# Side-chain chemistry at a minibinder interface with Csm2

The chosen site on Csm2, a CRISPR system Cms protein from Pseudomonadota, posed a mixed chemical problem. A binder had to cover exposed aromatic and aliphatic side chains while accommodating a patch of arginines, whose charges are costly to bury without polar partners. All structures and binding effects described here were computed, and none was measured.

Target sequence: MRFTAPLDPQLFSEIAKRVAQEINESKKSANRPSQLRRFYDEIVLWEDKVRAAPDRFEEYRPFLLMMNAKAAYAQGRDVVSGEFVCLVQHTLAQVQDEKSLHLCKLFWESFMGFYKLERPKD

Starting minibinder, 88 residues: GITPEQLLAIALAAMDNDDDEEKYRELKARFNAAFAILAKEGKIKNLASPEFLERHQKILADAPKKPPAEVVKQLIELFLEHGKEQNQ

Predicted starting complex, target first:
């Protein structure tokens, strides 16, 4: 998936749904919705901070990128799958400004919605 | 004062609470409060230099070839190295 224009019209629908299915299928003992939601909540937090102070995006960016360390840490304890770690890496790599961070948040929101449908029970 | 090392310690401690949502939220609140103090004091200077971003991406490109613990170590060391330069 890509967060740069022109956007795929299915980015927040069929693409997000397919990614949710892939993550749910990647490792049955990992990726509980409550654990994945913590990463989504973190993206929401940073998107809120950047929206409030867009000129500070570059100061906040290393702390957003720290999510990659958190994802690897969770993987080492079998809390999340390697496929989920790759999802975090791929989506954060496309965040370069307030606009792309906002699109990243919208994608994760759609992803989490479909993921809850795929795995309603934690 | 609050240091980048302390921020990382709080972040990782939060990650150790898989089944304790109350403790997780408490540690996240402590992280956010500490971050706000450092930000207000001007101590979260721009770490996203071309060098930081390049090294970060290089670590991630090699990540599939390494145990997750080594990836964590490398990312933490990168952050702390640049964080110390900010606090001089």

In the starting model, the binder's acidic D18, D19 and E21 formed salt bridges with target R77, R32 and R38, respectively. Nonpolar residues from its four helices covered a face that included target P62, F63, M66 and Y73. Each candidate was made from the running best, initially this design.

## Helices 1 and 2 and the arginine patch

Candidate 1 examined binder substitutions L7->V, E21->F and F31->L, which greatly diminished predicted binding. L7 had rested against target F63, E21 had paired with target R38, and F31 had grazed target W46 and F63. No reliable pose emerged. Removing a salt bridge while shrinking two hydrophobic side chains was a plausible cause, but the effects could not be separated.

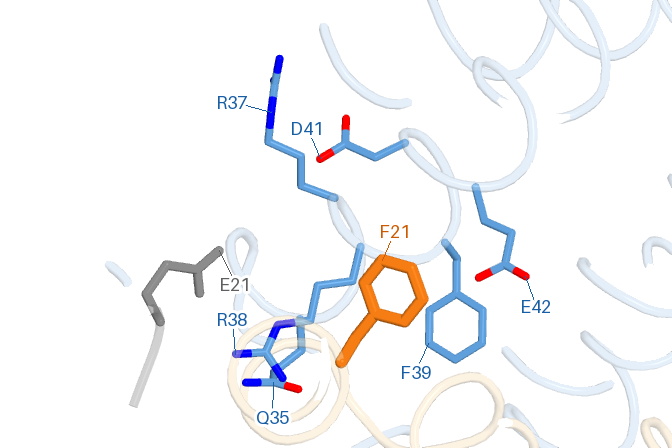
E21->F overlaid on the earlier pose, with the old side chain gray, the new one orange, and target residues including R38, F39 and E42 blue. Each close-up shows one of several predicted models, with close polar atoms joined by dashes; the text goes by what most predictions agree on, which may be fewer bonds.

Following L12->I in helix 1, candidate 2 was predicted to bind far less tightly. Leucine had brushed target Y73, whereas isoleucine brushed target M66. Binder A11 and F31 gained packing, but D16 stopped packing against target Y73 and binder M15 lost its backbone hydrogen bond to target R77. Branching closer to the backbone may have disturbed the seating of the helix.

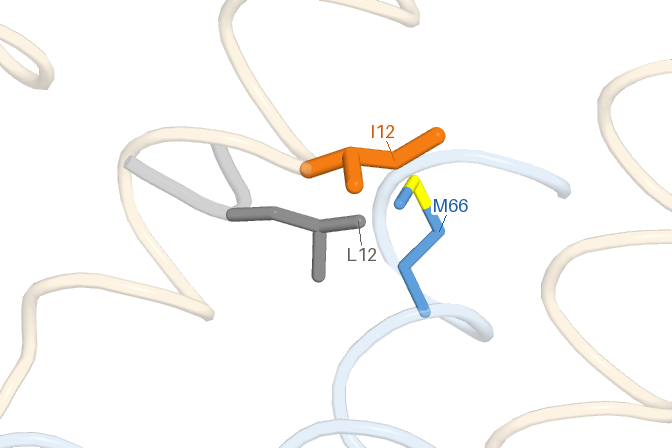
L12->I beside target M66, with the old binder overlaid on the new pose.

For Y24->F in helix 2, the computed verdict on candidate 3 was strongly unfavorable. The tyrosine had lain against target R38, and the variant could not be placed with confidence. Because phenylalanine retained the ring, the result suggested a role for the hydroxyl, although the starting contacts showed no hydrogen bond from it to the target.

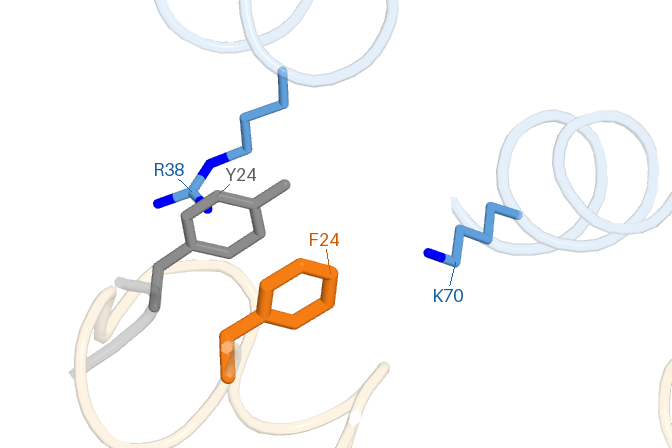
Y24->F with target R38 and K70.

Candidate 4 was modified through Y24->E, and its predicted affinity fell sharply. Glutamate could in principle have paired with target R38, yet no dependable pose was found. Together with the phenylalanine result, this implied that the position needed both the ring and its polar tip.

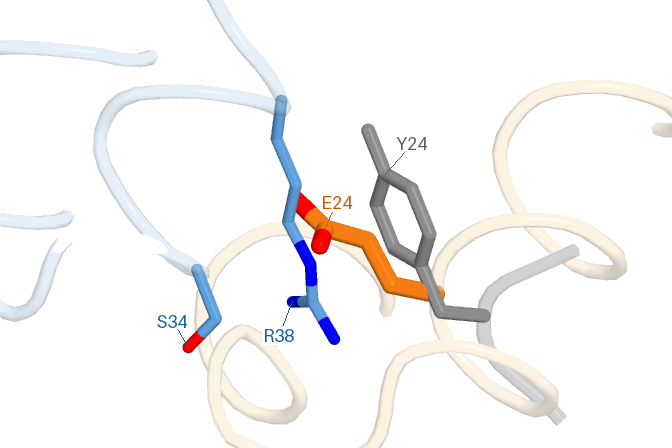
Y24->E overlaid on the earlier pose, with target S34 and R38.

## The loops and the hydrophobic face

Comparing N46->R, candidate 5, with the running best gave roughly a tie in predicted binding. The loop asparagine had packed against target E58, while arginine only skimmed target E58 and E59 and formed no salt bridge. Binder F79 gained packing with target P62, and binder I44 lost it with target Y60. The complementary charge apparently added little, and the substitution was not kept.

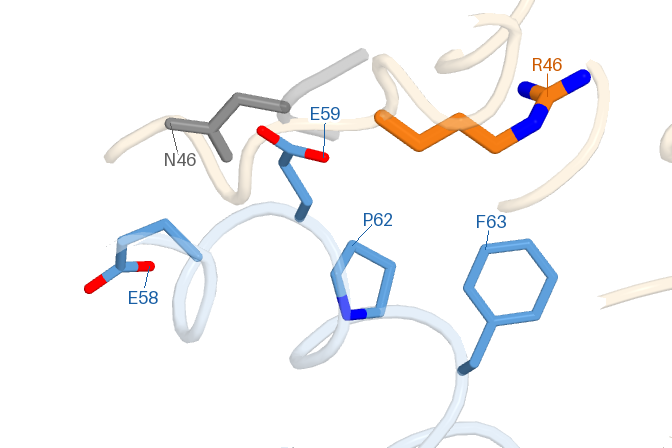
N46->R with target E58, E59, P62 and F63.

With M15->L, D18->E and A39->F in place, modelled binding of candidate 6 was much weaker. Binder M15 had lain against target K70 and Y73, and binder A39 had made a backbone hydrogen bond to target R56. Binder D18 had combined its salt bridge with backbone hydrogen bonds to target R32 and Q35. The variant had no convincing pose. Glutamate's extra length may have upset the loop's fit, though either accompanying substitution could have been responsible.

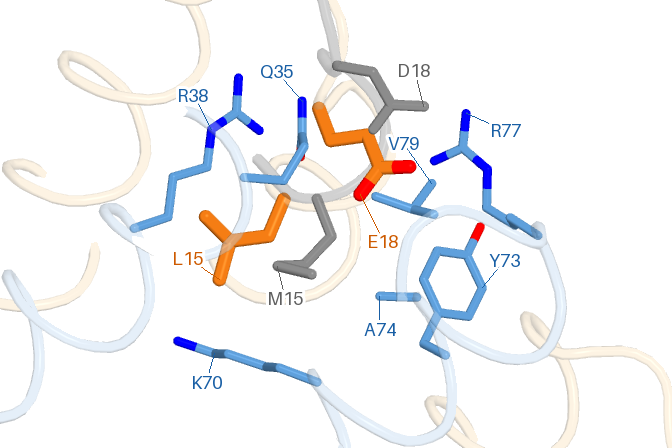
D18->E and M15->L with target residues including Q35, K70, Y73 and R77.

Candidate 7 examined N32->V, V71->I and V72->L, and predicted binding was greatly diminished. The pose shifted, and binder position 32 went from grazing target L45 to packing against target W46 and Y60. In helix 4, position 71 lost its hold on target A72, while position 72 moved from target A72 and Y73 to M66 and A69. The larger side chains may have displaced that helix.

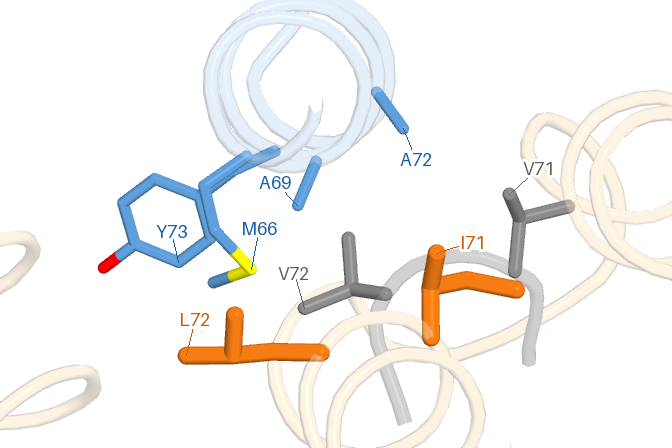
V72->L and V71->I with target M66, A69, A72 and Y73.

Following H56->F in helix 3, candidate 8 was expected to bind much less tightly. Histidine had packed against target L65, and phenylalanine reached target P62 and M66 as well. However, binder L47, A48 and L53 lost their packing against target P62, E58 and R61, respectively. The local gain seemed to come at the expense of the neighboring segment.

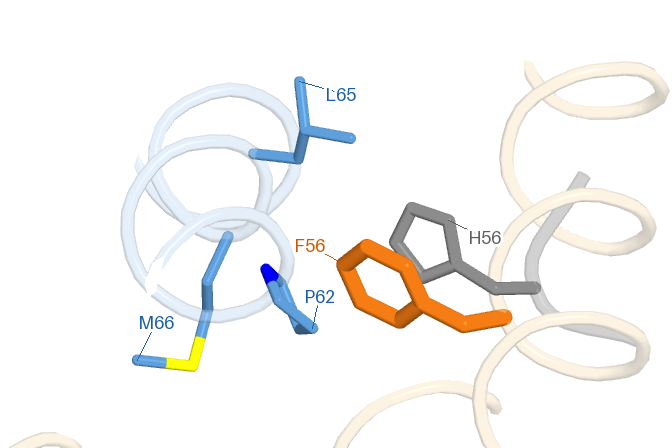
H56->F with target P62, L65 and M66, the old binder overlaid on the new pose.

For D18->P, E21->G and L53->A, the predicted verdict on candidate 9 was strongly unfavorable. These substitutions removed the acids paired with target R77 and R38 and truncated a leucine that had leaned on target R61. No trustworthy pose remained. Lost charge pairing could have contributed, as could the backbone effects of rigid proline and flexible glycine.

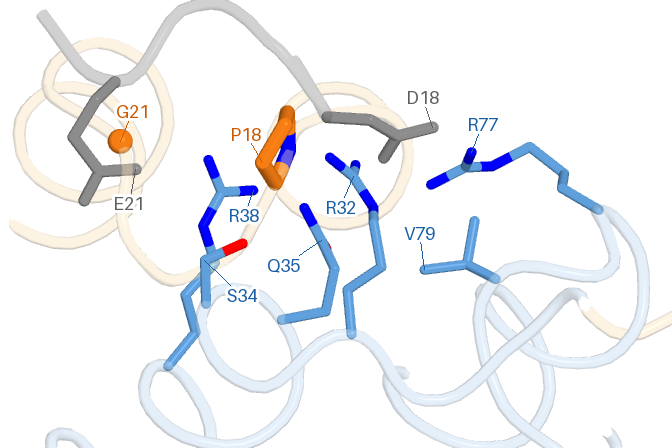
D18->P and E21->G overlaid on the earlier pose, with target residues including R32, Q35, R38 and R77.

Through A14->F in helix 1, candidate 10 suffered a steep fall in computed affinity. Alanine had lightly touched target R38, whereas phenylalanine settled against target K70. Binder K28 lost its proximity to that like charge, but also its salt bridge with target E42. The ring may have crowded this polar region, and the starting design remained the running best.

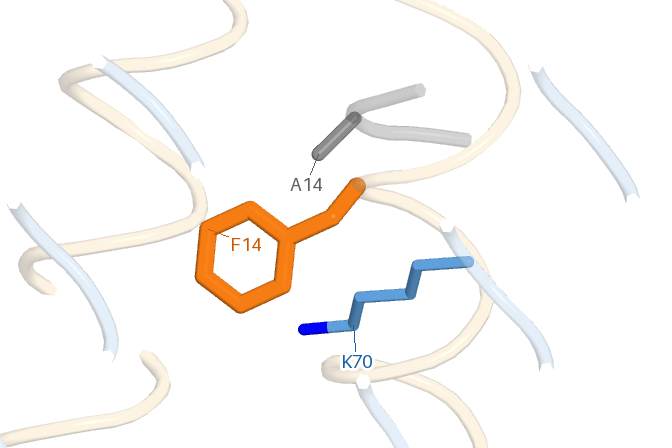
A14->F with target K70.

## The rim of the interface

Comparing A39->V, Q57->D and Q74->E, candidate 11, with the running best gave the predicted advantage to the variant. In helix 2, position 39 exchanged a backbone hydrogen bond to target R56 for packing against target E59 and P62. Neither glutamine had held a steady contact; the new D57 grazed target Q89, while binder E74 remained unengaged.

The pose shifted, bringing binder F31 onto target M66 and binder N32 onto target W46, while binder L7 left target F63. Valine's compact nonpolar surface may have suited the target's proline ring, but no single substitution could be credited. All three were carried forward in the new running best.

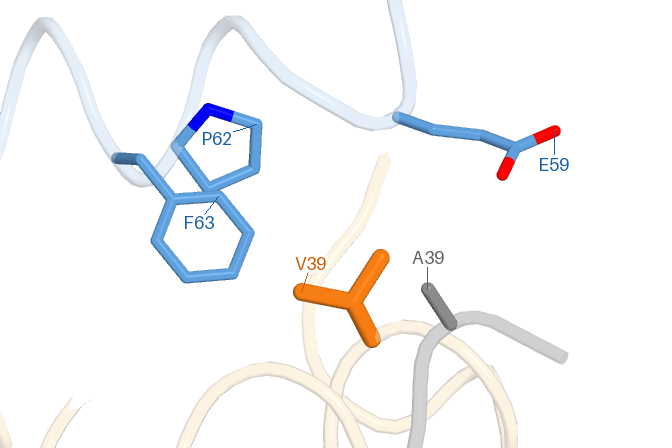
A39->V with target E59, P62 and F63, the old binder overlaid on the new pose.

With A69->R in place in helix 4, predicted binding of candidate 12 was far weaker than for the running best. Alanine had only just reached target Y73, and the variant yielded no reliable pose. A long cationic side chain may have been too bulky here, or been repelled by the target's basic residues.

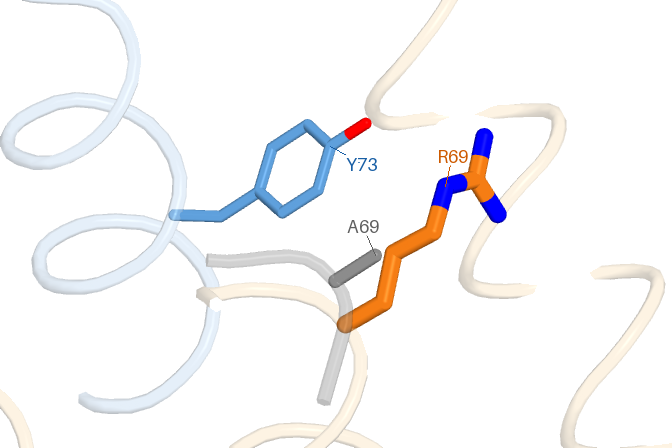
Binder A69->R with target Y73.

Candidate 13 examined S49->D, which enhanced predicted binding and was carried forward. Neither serine nor aspartate made a steady target contact from this loop, so the contacts did not explain the gain. Aspartate might have stabilized the start of helix 3 or acted through longer-range electrostatics.

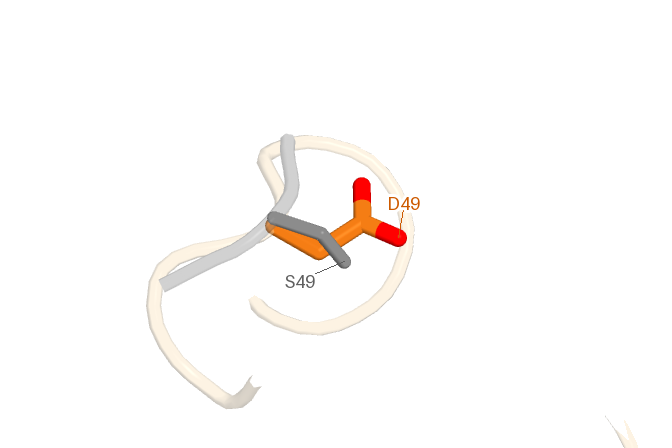
S49->D, with no target residue close enough to be drawn.

## Contacts around target M66, A69 and Y73

Following D18->E, F31->V and L75->F, candidate 14 was predicted to bind far less tightly. Binder D18 had engaged target Q35, R38 and R77, while binder F31 and L75 had covered target M66 and A69, respectively. The variant could not be confidently positioned. This second setback involving D18->E hinted that length mattered as well as charge, although neither candidate isolated that substitution.

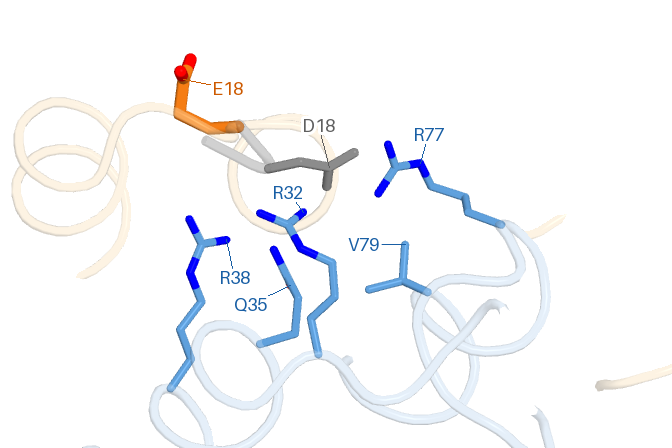
D18->E overlaid on the earlier pose, with target R32, Q35, R38, R77 and V79.

For M15->L, I44->Y and V72->I, the computed verdict on candidate 15 was strongly unfavorable. Binder M15 and V72 had both rested on target Y73, and binder I44 on target P62. No credible pose was obtained. Branched leucine may have fitted along target K70 and Y73 less well than flexible methionine, but M15->L was never tested alone.

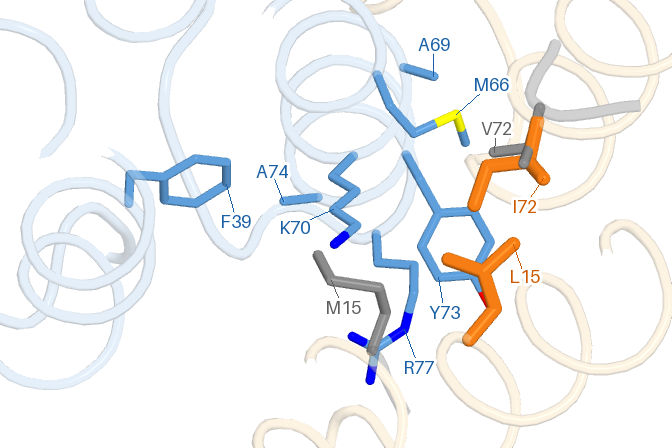
M15->L and V72->I overlaid on the earlier pose, with target residues including M66, K70, Y73 and R77.

Candidate 16 was modified through K28->M, L75->M and L80->A, and its predicted affinity fell. Position 28 went from grazing target E42 and K70 to packing against the latter, and position 75 added target M66 to its contact with target A69. Position 80 had no steady target contact in either form. Binder D16 and A48, however, lost packing against target Y73 and R61. Those losses, or poorer packing within the binder, may have outweighed the gains.

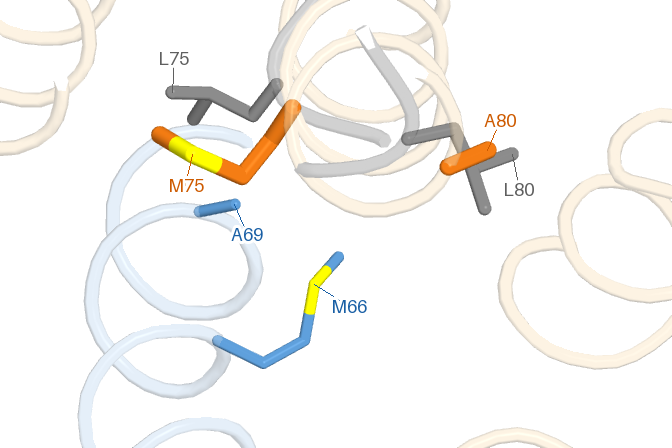
L75->M and L80->A with target M66 and A69.

## The whole interface

The best design overall was candidate 13, which carried A39->V, S49->D, Q57->D and Q74->E. It was predicted to bind far better than the starting design, and its interface was modelled with confidence.

Final sequence: GITPEQLLAIALAAMDNDDDEEKYRELKARFNAAFAILVKEGKIKNLADPEFLERHDKILADAPKKPPAEVVKELIELFLEHGKEQNQ

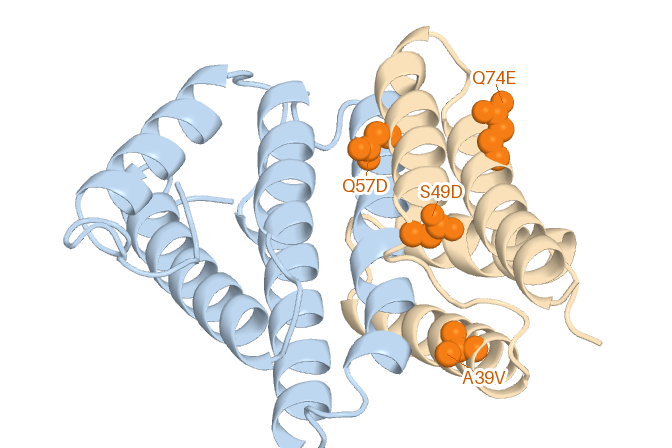
The final complex, with the target pale blue, the binder pale orange and side chains differing from the start as orange spheres.

The predictions favored a binder that met the arginine patch with acids: D16 and D18 for target R77, D19 for target R32, and E21 for target R38. Nearby, they favored tyrosine at binder position 24, leucine at 12, small residues at 14 and 69 and, less certainly, methionine at 15. The target's hydrophobic stretch from P62 to M66 was covered by nonpolar binder residues, notably F31, F35, V39, I44, L47 and F79, with histidine preferred to phenylalanine at 56. At the periphery, aspartate was favored at binder position 49, and acids were at least tolerated at 57 and 74.

The predictions argued against adding bulk at binder positions 14 and 69 and against assuming that conservative substitutions such as L12->I or Y24->F were harmless. New hydrophobic contacts were no guarantee of improvement, particularly where established contacts elsewhere were lost.